# A nanobody against an HMG box protein from Chlorella ohadii

A lone tryptophan, with a broad ring system suited to hydrophobic packing, sits in one helix of our target, an HMG box domain-containing protein from Chlorella ohadii. The sequence used here may be just one domain of that protein.

Target: MRLPAEKEAAREAAREVQTKWRANMSPAEKEAYREAMNEAQRTYRVNMSPAEKEAMNEARRDKRVNMSPAEKEAYREADRNKKKARTH

Starting nanobody: QVQLQESGGGLVQPGGSLRLSCAASGSVSSIYDMGWYRQAPGKQRELVAAIINDGFTKYADSVKGRFTISRDNAKNTVYLQMNSLKPEDTAVYYCTAIAFPDNEQYWGQGTQVTVSS

Predicted starting complex, target first:
């Protein structure tokens, strides 16, 4: 199972679709799109449970790496040394 | 983990109408962008219409005034009302969705729309 490259490719494909959308818009449409995106992000954050926020943060970290448990443990230990507490 | 299922395609005469539907299931609360692309034989896949939540809409110039995208958030379903259909609208139509947090894009299997006498 090759995961980090596949996950990054899916994110790039989504960014490319959004980029094509924006590239084909007039300046007025781009502003309206930006406002809609901001509202969508606010709505998404408001409707997330604490568990969903935690899962999203964990999934985001795991996208950089699909490591063995030992590799993830080493990464978490290094991260703990830089911060006292994690934020969700 | 979003699954998309299109329906409503078929054969129609020029000037006719069709309504495509696309139902989303799975992690639907994270979807913010839904839309339709199409691909005709020998052509590149192109954007037809898209909607952010239920407010912002965007249409290809070739379909403005004839097609209307709408979204029923209670059913997690996006619709494409296609009026005044032309042979040039013949294509496979694909539903798409884009979800937070990483803007993952999902695609349906596609539904054939054929506009012919």
């Amino acid at each position: 199972m090759r995961l980090p490259a596949e996950k990054e490719a899916a994110r790039e494909a989504a960014r490319e679709v959004q980029t094509k959308w924006r590239a084909n818009m007039s300046p007025a449409e781009k502003e309206a799109y930006r406002e809609a995106m901001n509202e969508a992000q606010r709505t998404y954050r408001v409707n997330m449970s604490p568990a969903e926020k935690e899962a999203m943060n964990e999934a985001r970290r795991d996208k950089r790496v699909n490591m063995s448990p030992a590799e993830k443990e080493a990464y978490r230990e290094a991260d703990r040394n830089k911060k006292k507490a994690r934020t969700h | 983990q979003v699954q998309l299922q299109e329906s409503g395609g078929g054969l129609v005469q020029p000037g006719g109408s069709l309504r495509l539907s696309c139902a989303a299931s799975g992690s639907v609360s994270s979807i913010y962008d839904m839309g339709w692309y199409r691909q005709a034989p020998g052509k590149q896949r192109e954007l037809v219409a898209a909607i952010i939540n239920d407010g912002f809409t965007k249409y290809a110039d070739s379909v403005k005034g004839r097609f209307t995208i709408s979204r029923d958030n209670a059913k997690n379903t996006v619709y494409l009302q296609m009026n005044s259909l032309k042979p040039e609208d013949t294509a496979v139509y694909y539903c798409t969705a884009i979800a937070f947090p990483d803007n993952e894009q999902y695609w349906g299997q596609g539904t054939q729309v054929t506009v012919s006498s």

Every structure and binding effect described here is computed, and none is measured. Residues are numbered sequentially along each chain, without an antibody numbering scheme. Each round mutates the baseline, the best design so far, and is compared with it. The starting nanobody has no reliably modelled position on the target.

## The binding loops

Round 1 combines F56V in CDR2 with P101L in CDR3, where neither original residue has defined contacts. Predicted affinity for this variant goes down. It too lacks a dependable pose, so no contact explains the drop.

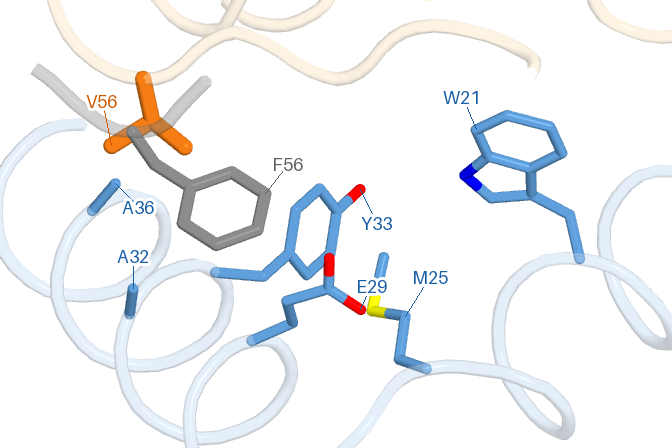
F56V near target Trp21, Met25 and Tyr33, with the old side chain gray, the new one orange and the target's residues blue. These views use one predicted model apiece and draw its polar contacts as dashes; the description keeps to bonds found in a majority of the models.

Round 2 pairs Y32S in CDR1 with F56M, replacing aromatic residues that have no known partners yet. For binding to the target, the pair is predicted to be harmful. The placement stays uncertain, leaving the cause open.

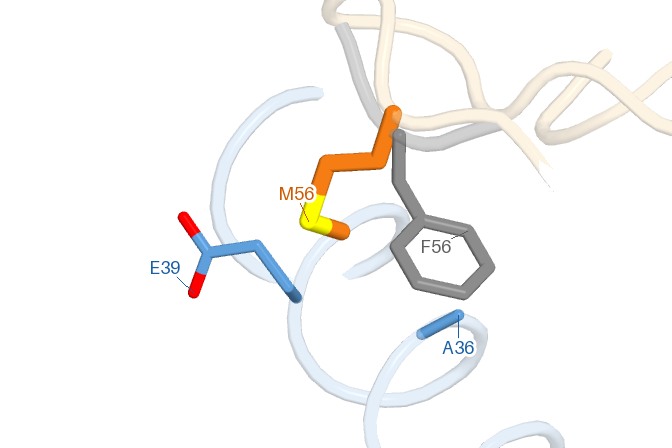
F56M near target Ala36 and Glu39, with the old binder laid onto the new pose.

Round 3 makes I52W, K58R and Y59M in CDR2 and Q105L in CDR3, again without established contacts. Grafting these onto the baseline improves its predicted grip, and all four carry forward.

A credible pose now appears. Binder Trp52 rests on target Tyr33 and Ala36. Binder Arg58 lies against target Trp21 and Met25 and forms a salt bridge with Glu29. Binder Met59 only grazes target Trp21, as binder Leu105 does target Ala14. Arginine plausibly suits this spot because its long chain and flat, charged tip can both pack and pair with an acid, although the gain belongs to the whole set.

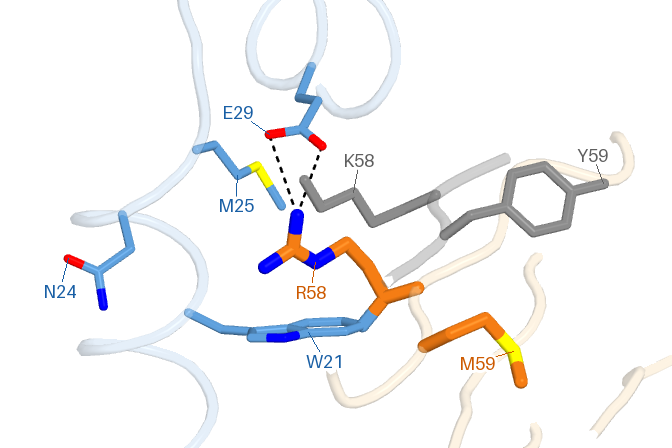
K58R and Y59M beside target Trp21, Asn24, Met25 and Glu29.

## The surfaces around target Trp21 and Met37

Round 4 introduces Y32L and F100W. Binder Tyr32 and Phe100 both cover target Met37 and Ala40, and Phe100 also reaches Gln41 and Tyr44. Predicted affinity falls sharply, and the pose becomes unreliable. Leucine may cover too little of this patch, or tryptophan may crowd it.

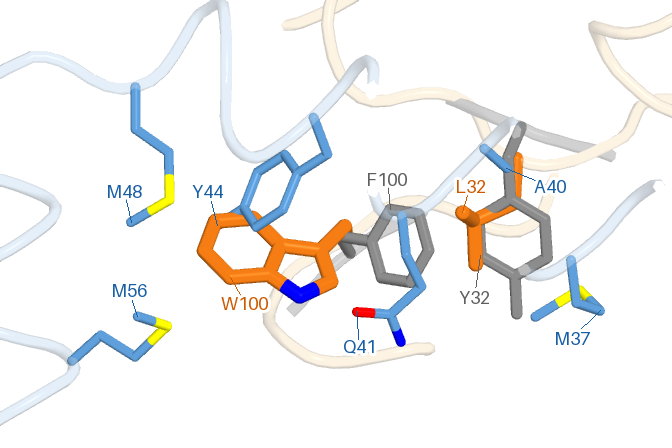
F100W and Y32L near target Met37, Ala40, Gln41 and Tyr44, with the variant laid onto the earlier pose.

Round 5 combines Y32R, D33N, F56Y and R58W. Besides the Tyr32 and Arg58 contacts just described, this involves binder Asp33, which brushes target Gln18, and binder Phe56, which rests on target Ala32. The set is computed to be very harmful to binding, and no clear pose survives. Tryptophan cannot form the salt bridge, one possible cause among several.

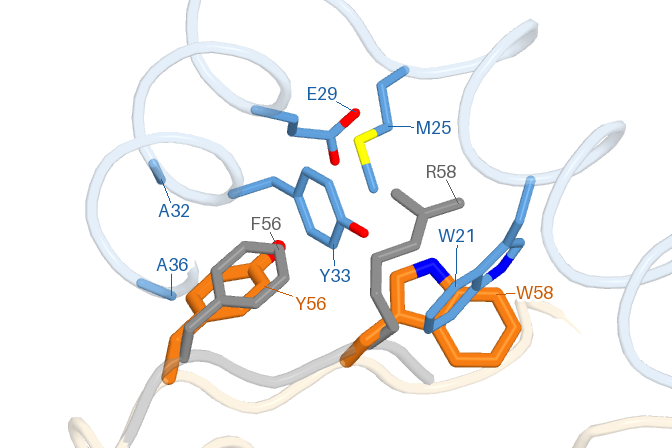
F56Y and R58W near target Trp21, Glu29 and Ala32, with the variant laid onto the earlier pose.

Round 6 tests Y32M, E104S and L105W. Binder Tyr32 covers target Met37 and Ala40, while binder Glu104 and Leu105 skim target Arg11 and Ala14, respectively. These mutations greatly loosen the modelled grip and leave the placement unresolved. Losing a ring, or an acid near an arginine, could contribute.

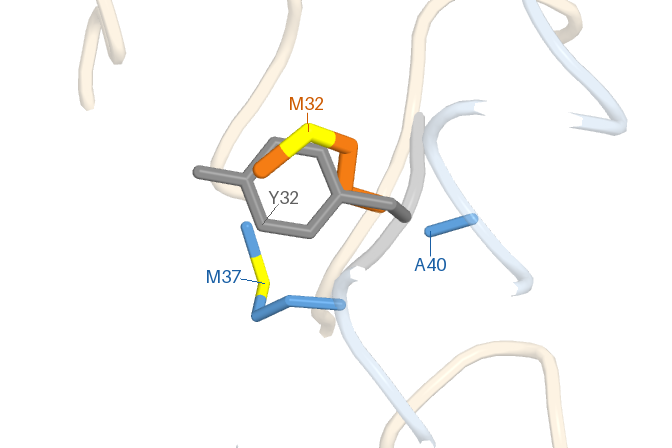
Y32M near target Met37 and Ala40, with the variant laid onto the earlier pose.

Round 7 makes R58W and F100Q, replacing the binder's partners for target Glu29 and the Met37 patch. Expected affinity drops steeply, with no trustworthy pose. The likely costs are the lost charge pair and a polar amide where a nonpolar ring packed.

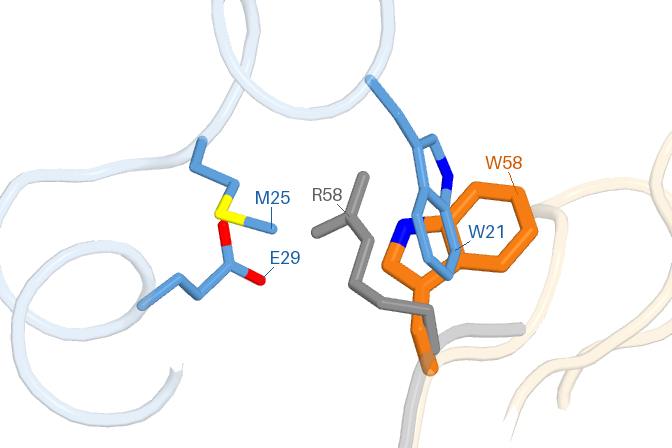
R58W near target Trp21, Met25 and Glu29, with the variant laid onto the earlier pose.

Round 8 brings D33Y, F56G and P101L, at positions that touch target Gln18 lightly and pack against target Ala32 and Tyr44, respectively. The predicted effect on binding is strongly harmful, and the pose dissolves. Glycine removes all side-chain packing at binder position 56, which may matter, but its effect cannot be separated from the others.

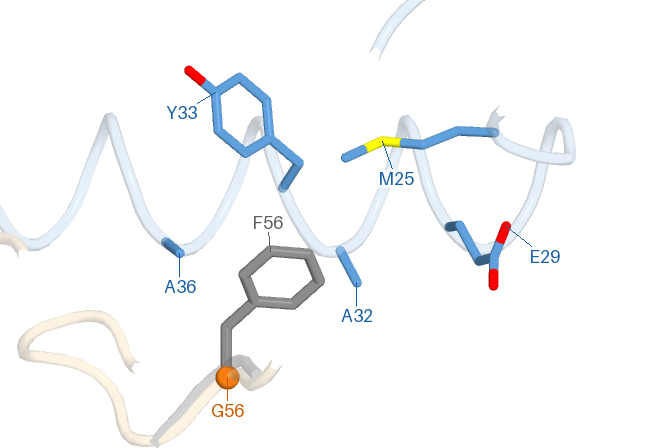
F56G near target Glu29, Ala32 and Tyr33, with the variant laid onto the earlier pose.

Round 9 combines D33T, F100L and L105I. Of the original residues, only binder Phe100 packs substantially, along the target helix from Met37 to Tyr44. The modelled grip becomes much looser and the pose doubtful. Leucine is still nonpolar, so hydrophobicity alone may not suffice at binder position 100.

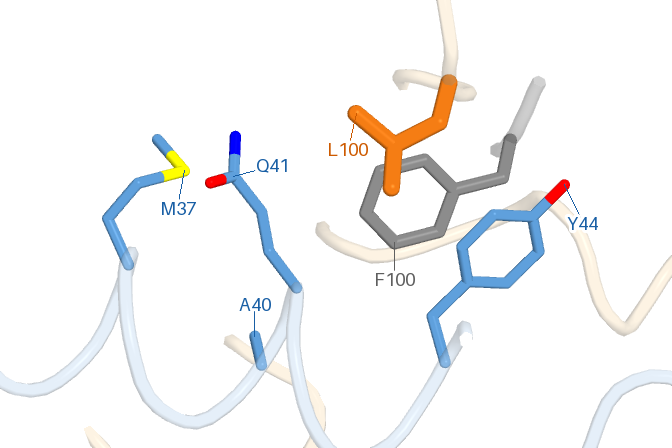
F100L beside target Met37, Ala40, Gln41 and Tyr44.

Round 10 introduces Y32H, N53L and E104K. Binder Tyr32 packs beside target Ala40, which binder Asn53 just reaches, and binder Glu104 lies near target Arg11. Predicted affinity goes far down, without a settled pose. Lysine might repel that arginine, and histidine offers a smaller packing surface than tyrosine.

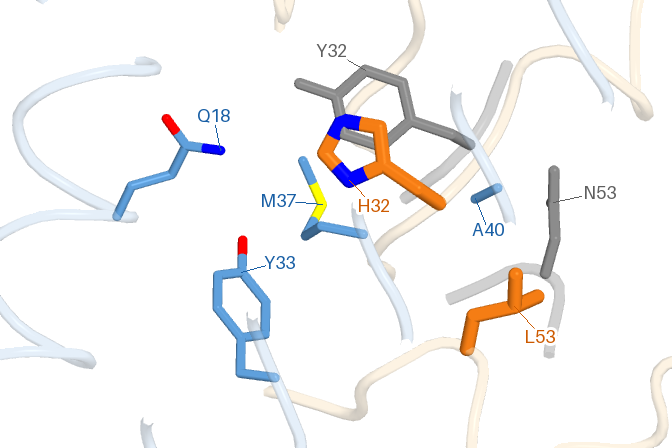
Y32H and N53L near target Tyr33, Met37 and Ala40.

Round 11 makes Y32H, F56Y and R58M, altering contacts with target Met37, Ala32 and the Trp21 region. The combination is predicted to harm binding, and its placement is uncertain. Methionine keeps a long, flexible chain but has no charge to offer target Glu29, which may contribute.

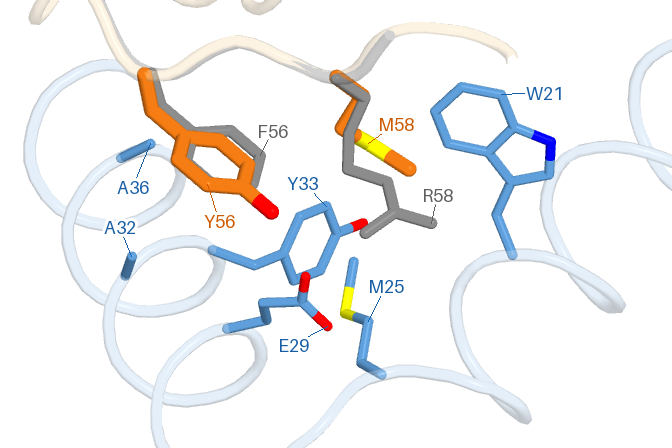
F56Y and R58M beside target Trp21, Glu29 and Ala32.

Round 12 pairs D33E, at the faint contact with target Gln18, with R58L, at the salt bridge. Adding them to the baseline loosens its computed grip, and no firm pose emerges. Since the first mutation is conservative, losing arginine is the likelier explanation.

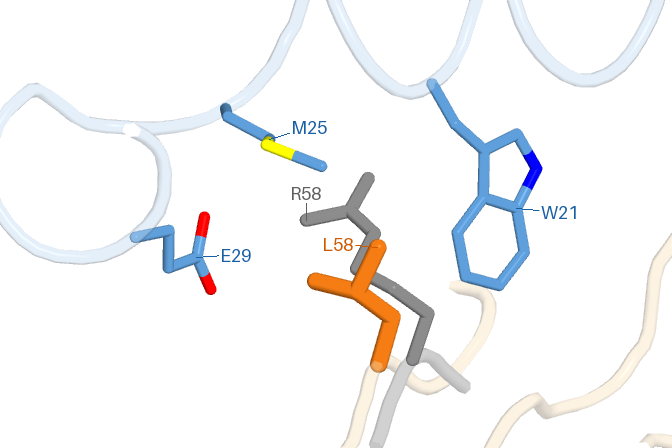
R58L beside target Trp21, Met25 and Glu29.

Round 13 tests A50V, R58I and F100Y. Binder Ala50 grazes target Trp21, Arg58 packs against it, and Phe100 covers the Met37 patch. Predicted affinity falls a long way, and the pose is lost. Because the salt bridge is also removed, the added hydroxyl at binder position 100 cannot be judged alone.

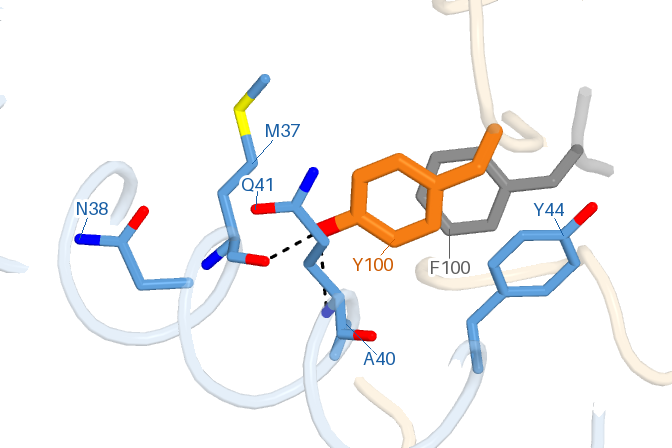
F100Y beside target Met37, Ala40, Gln41 and Tyr44.

Round 14 combines D33F and W52V. Binder Asp33 makes only glancing contact with target Gln18, while binder Trp52 packs against target Tyr33 and Ala36. The pair is predicted to benefit binding and joins the baseline.

Binder Phe33 now packs against target Trp21, and binder Val52 keeps the contact with target Tyr33. Binder Phe56 also gains target Trp21, binder Ser30 meets target Ala40, and binder Ser29 hydrogen bonds to target Asn47. Shrinking one side chain may make room for a ring at the other. That would fit the loss with D33Y in round 8, where binder Trp52 remained, though other mutations cloud that comparison.

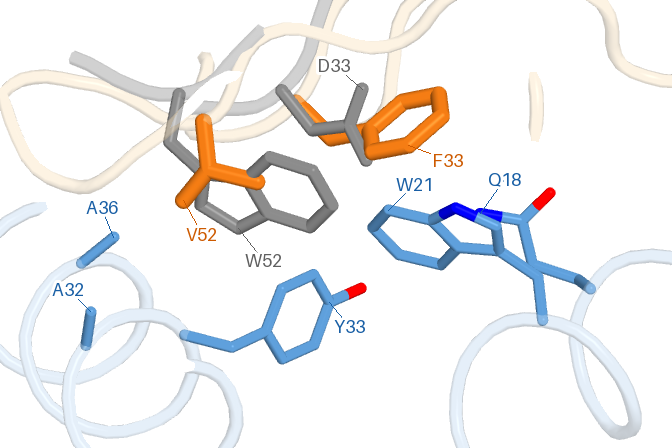
W52V and D33F near target Gln18, Trp21, Tyr33 and Ala36, with the old binder laid onto the new pose.

## The loop by target Asn24 and the helix bearing Tyr44

Round 15 makes V52I, R58D and F100M. Binder Val52 meets target Tyr33, and Phe100 covers target Ala40, Gln41 and Tyr44. Binder Arg58 now supplements its salt bridge with hydrogen bonds to the backbone of target Trp21 and Asn24. The mutations greatly weaken the predicted grip and unsettle the pose. Aspartate cannot donate those bonds and probably repels target Glu29.

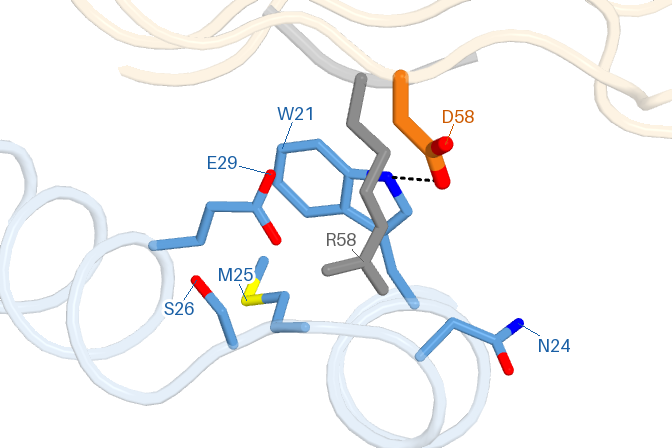
R58D beside target Trp21, Asn24, Met25 and Glu29.

Round 16 pairs Y32E with G55P. Binder Tyr32 now spans target Tyr33, Ala36, Met37 and Ala40, while binder Gly55 skims target Ala32. Computed affinity plunges, with no dependable placement. A charge probably suits this largely nonpolar patch poorly, and proline may distort CDR2.

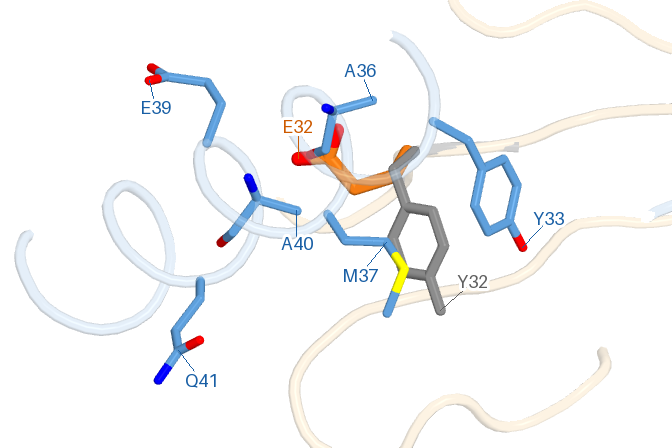
Y32E near target Tyr33, Ala36, Met37 and Ala40, with the variant laid onto the earlier pose.

Round 17 introduces S30G, G55S and P101N. Binder Ser30 rests on target Ala40, Gly55 skims target Ala32, and Pro101 packs against target Tyr44. The set is predicted to benefit binding and is kept.

The new residues make little contact: binder Gly30 and Asn101 graze target Tyr44, and binder Ser55 grazes target Ala36. The pose shifts, however. Binder Phe33 gains target Val17, and binder Val52 gains target Trp21 and Ala36. Meanwhile, binder Ser29 loses its hydrogen bond, and binder Tyr32 leaves target Tyr33 and Ala36. The benefit may be indirect, with altered loops seating the central residues better.

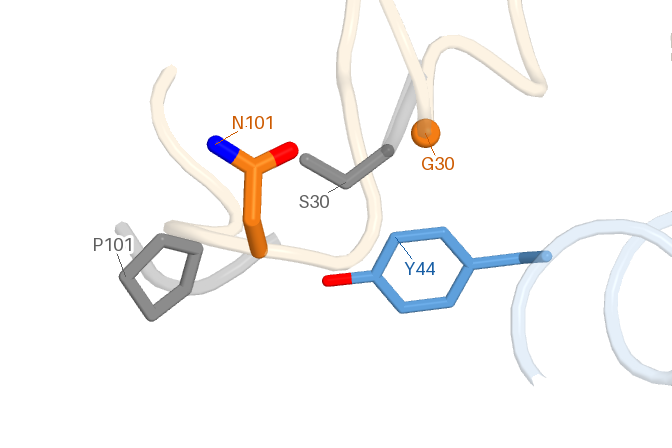
S30G and P101N near target Tyr44, with the old binder laid onto the new pose.

## The whole interface

The best design is the round 17 variant: QVQLQESGGGLVQPGGSLRLSCAASGSVSGIYFMGWYRQAPGKQRELVAAIVNDSFTRMADSVKGRFTISRDNAKNTVYLQMNSLKPEDTAVYYCTAIAFNDNELYWGQGTQVTVSS

Relative to the start, it carries S30G, D33F, I52V, G55S, K58R, Y59M, P101N and Q105L. Its predicted binding is far better, although the modelled interface is only moderately confident.

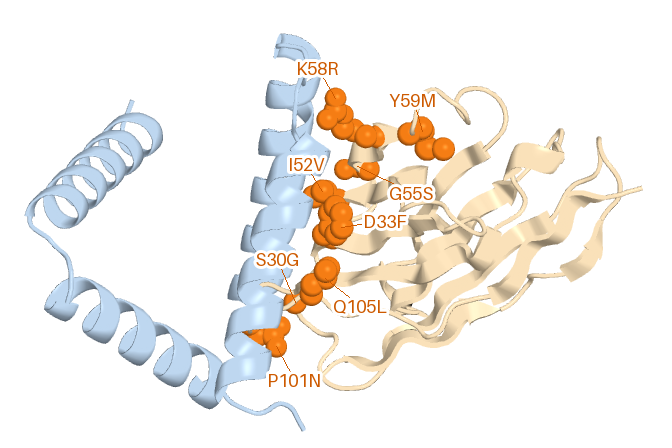
The final complex, with the target pale blue, the binder pale orange and side chains that differ from the start as orange spheres.

The predictions favor enclosing target Trp21 with nonpolar side chains: binder Phe33, Val52 and Phe56, supported by Ala50 and framework Leu47. They favor arginine at binder position 58, which packs on the same tryptophan, bonds to the target backbone at Trp21 and Ala23, and pairs with Glu29.

Along the target helix from Met37 to Tyr44, the models prefer aromatic cover from binder Tyr32 and Phe100. Toward the target's N terminus, binder Glu104 forms salt bridges with target Arg2 and Arg11, while binder Leu105 packs against target Ala13, Ala14 and Val17, suggesting an acid beside an aliphatic residue.

The predictions argue against removing or reversing the charge at binder positions 58 and 104, and against replacing Tyr32, Phe56 or Phe100, even with similar residues. Every round changes several positions, so these preferences are inferred from combinations.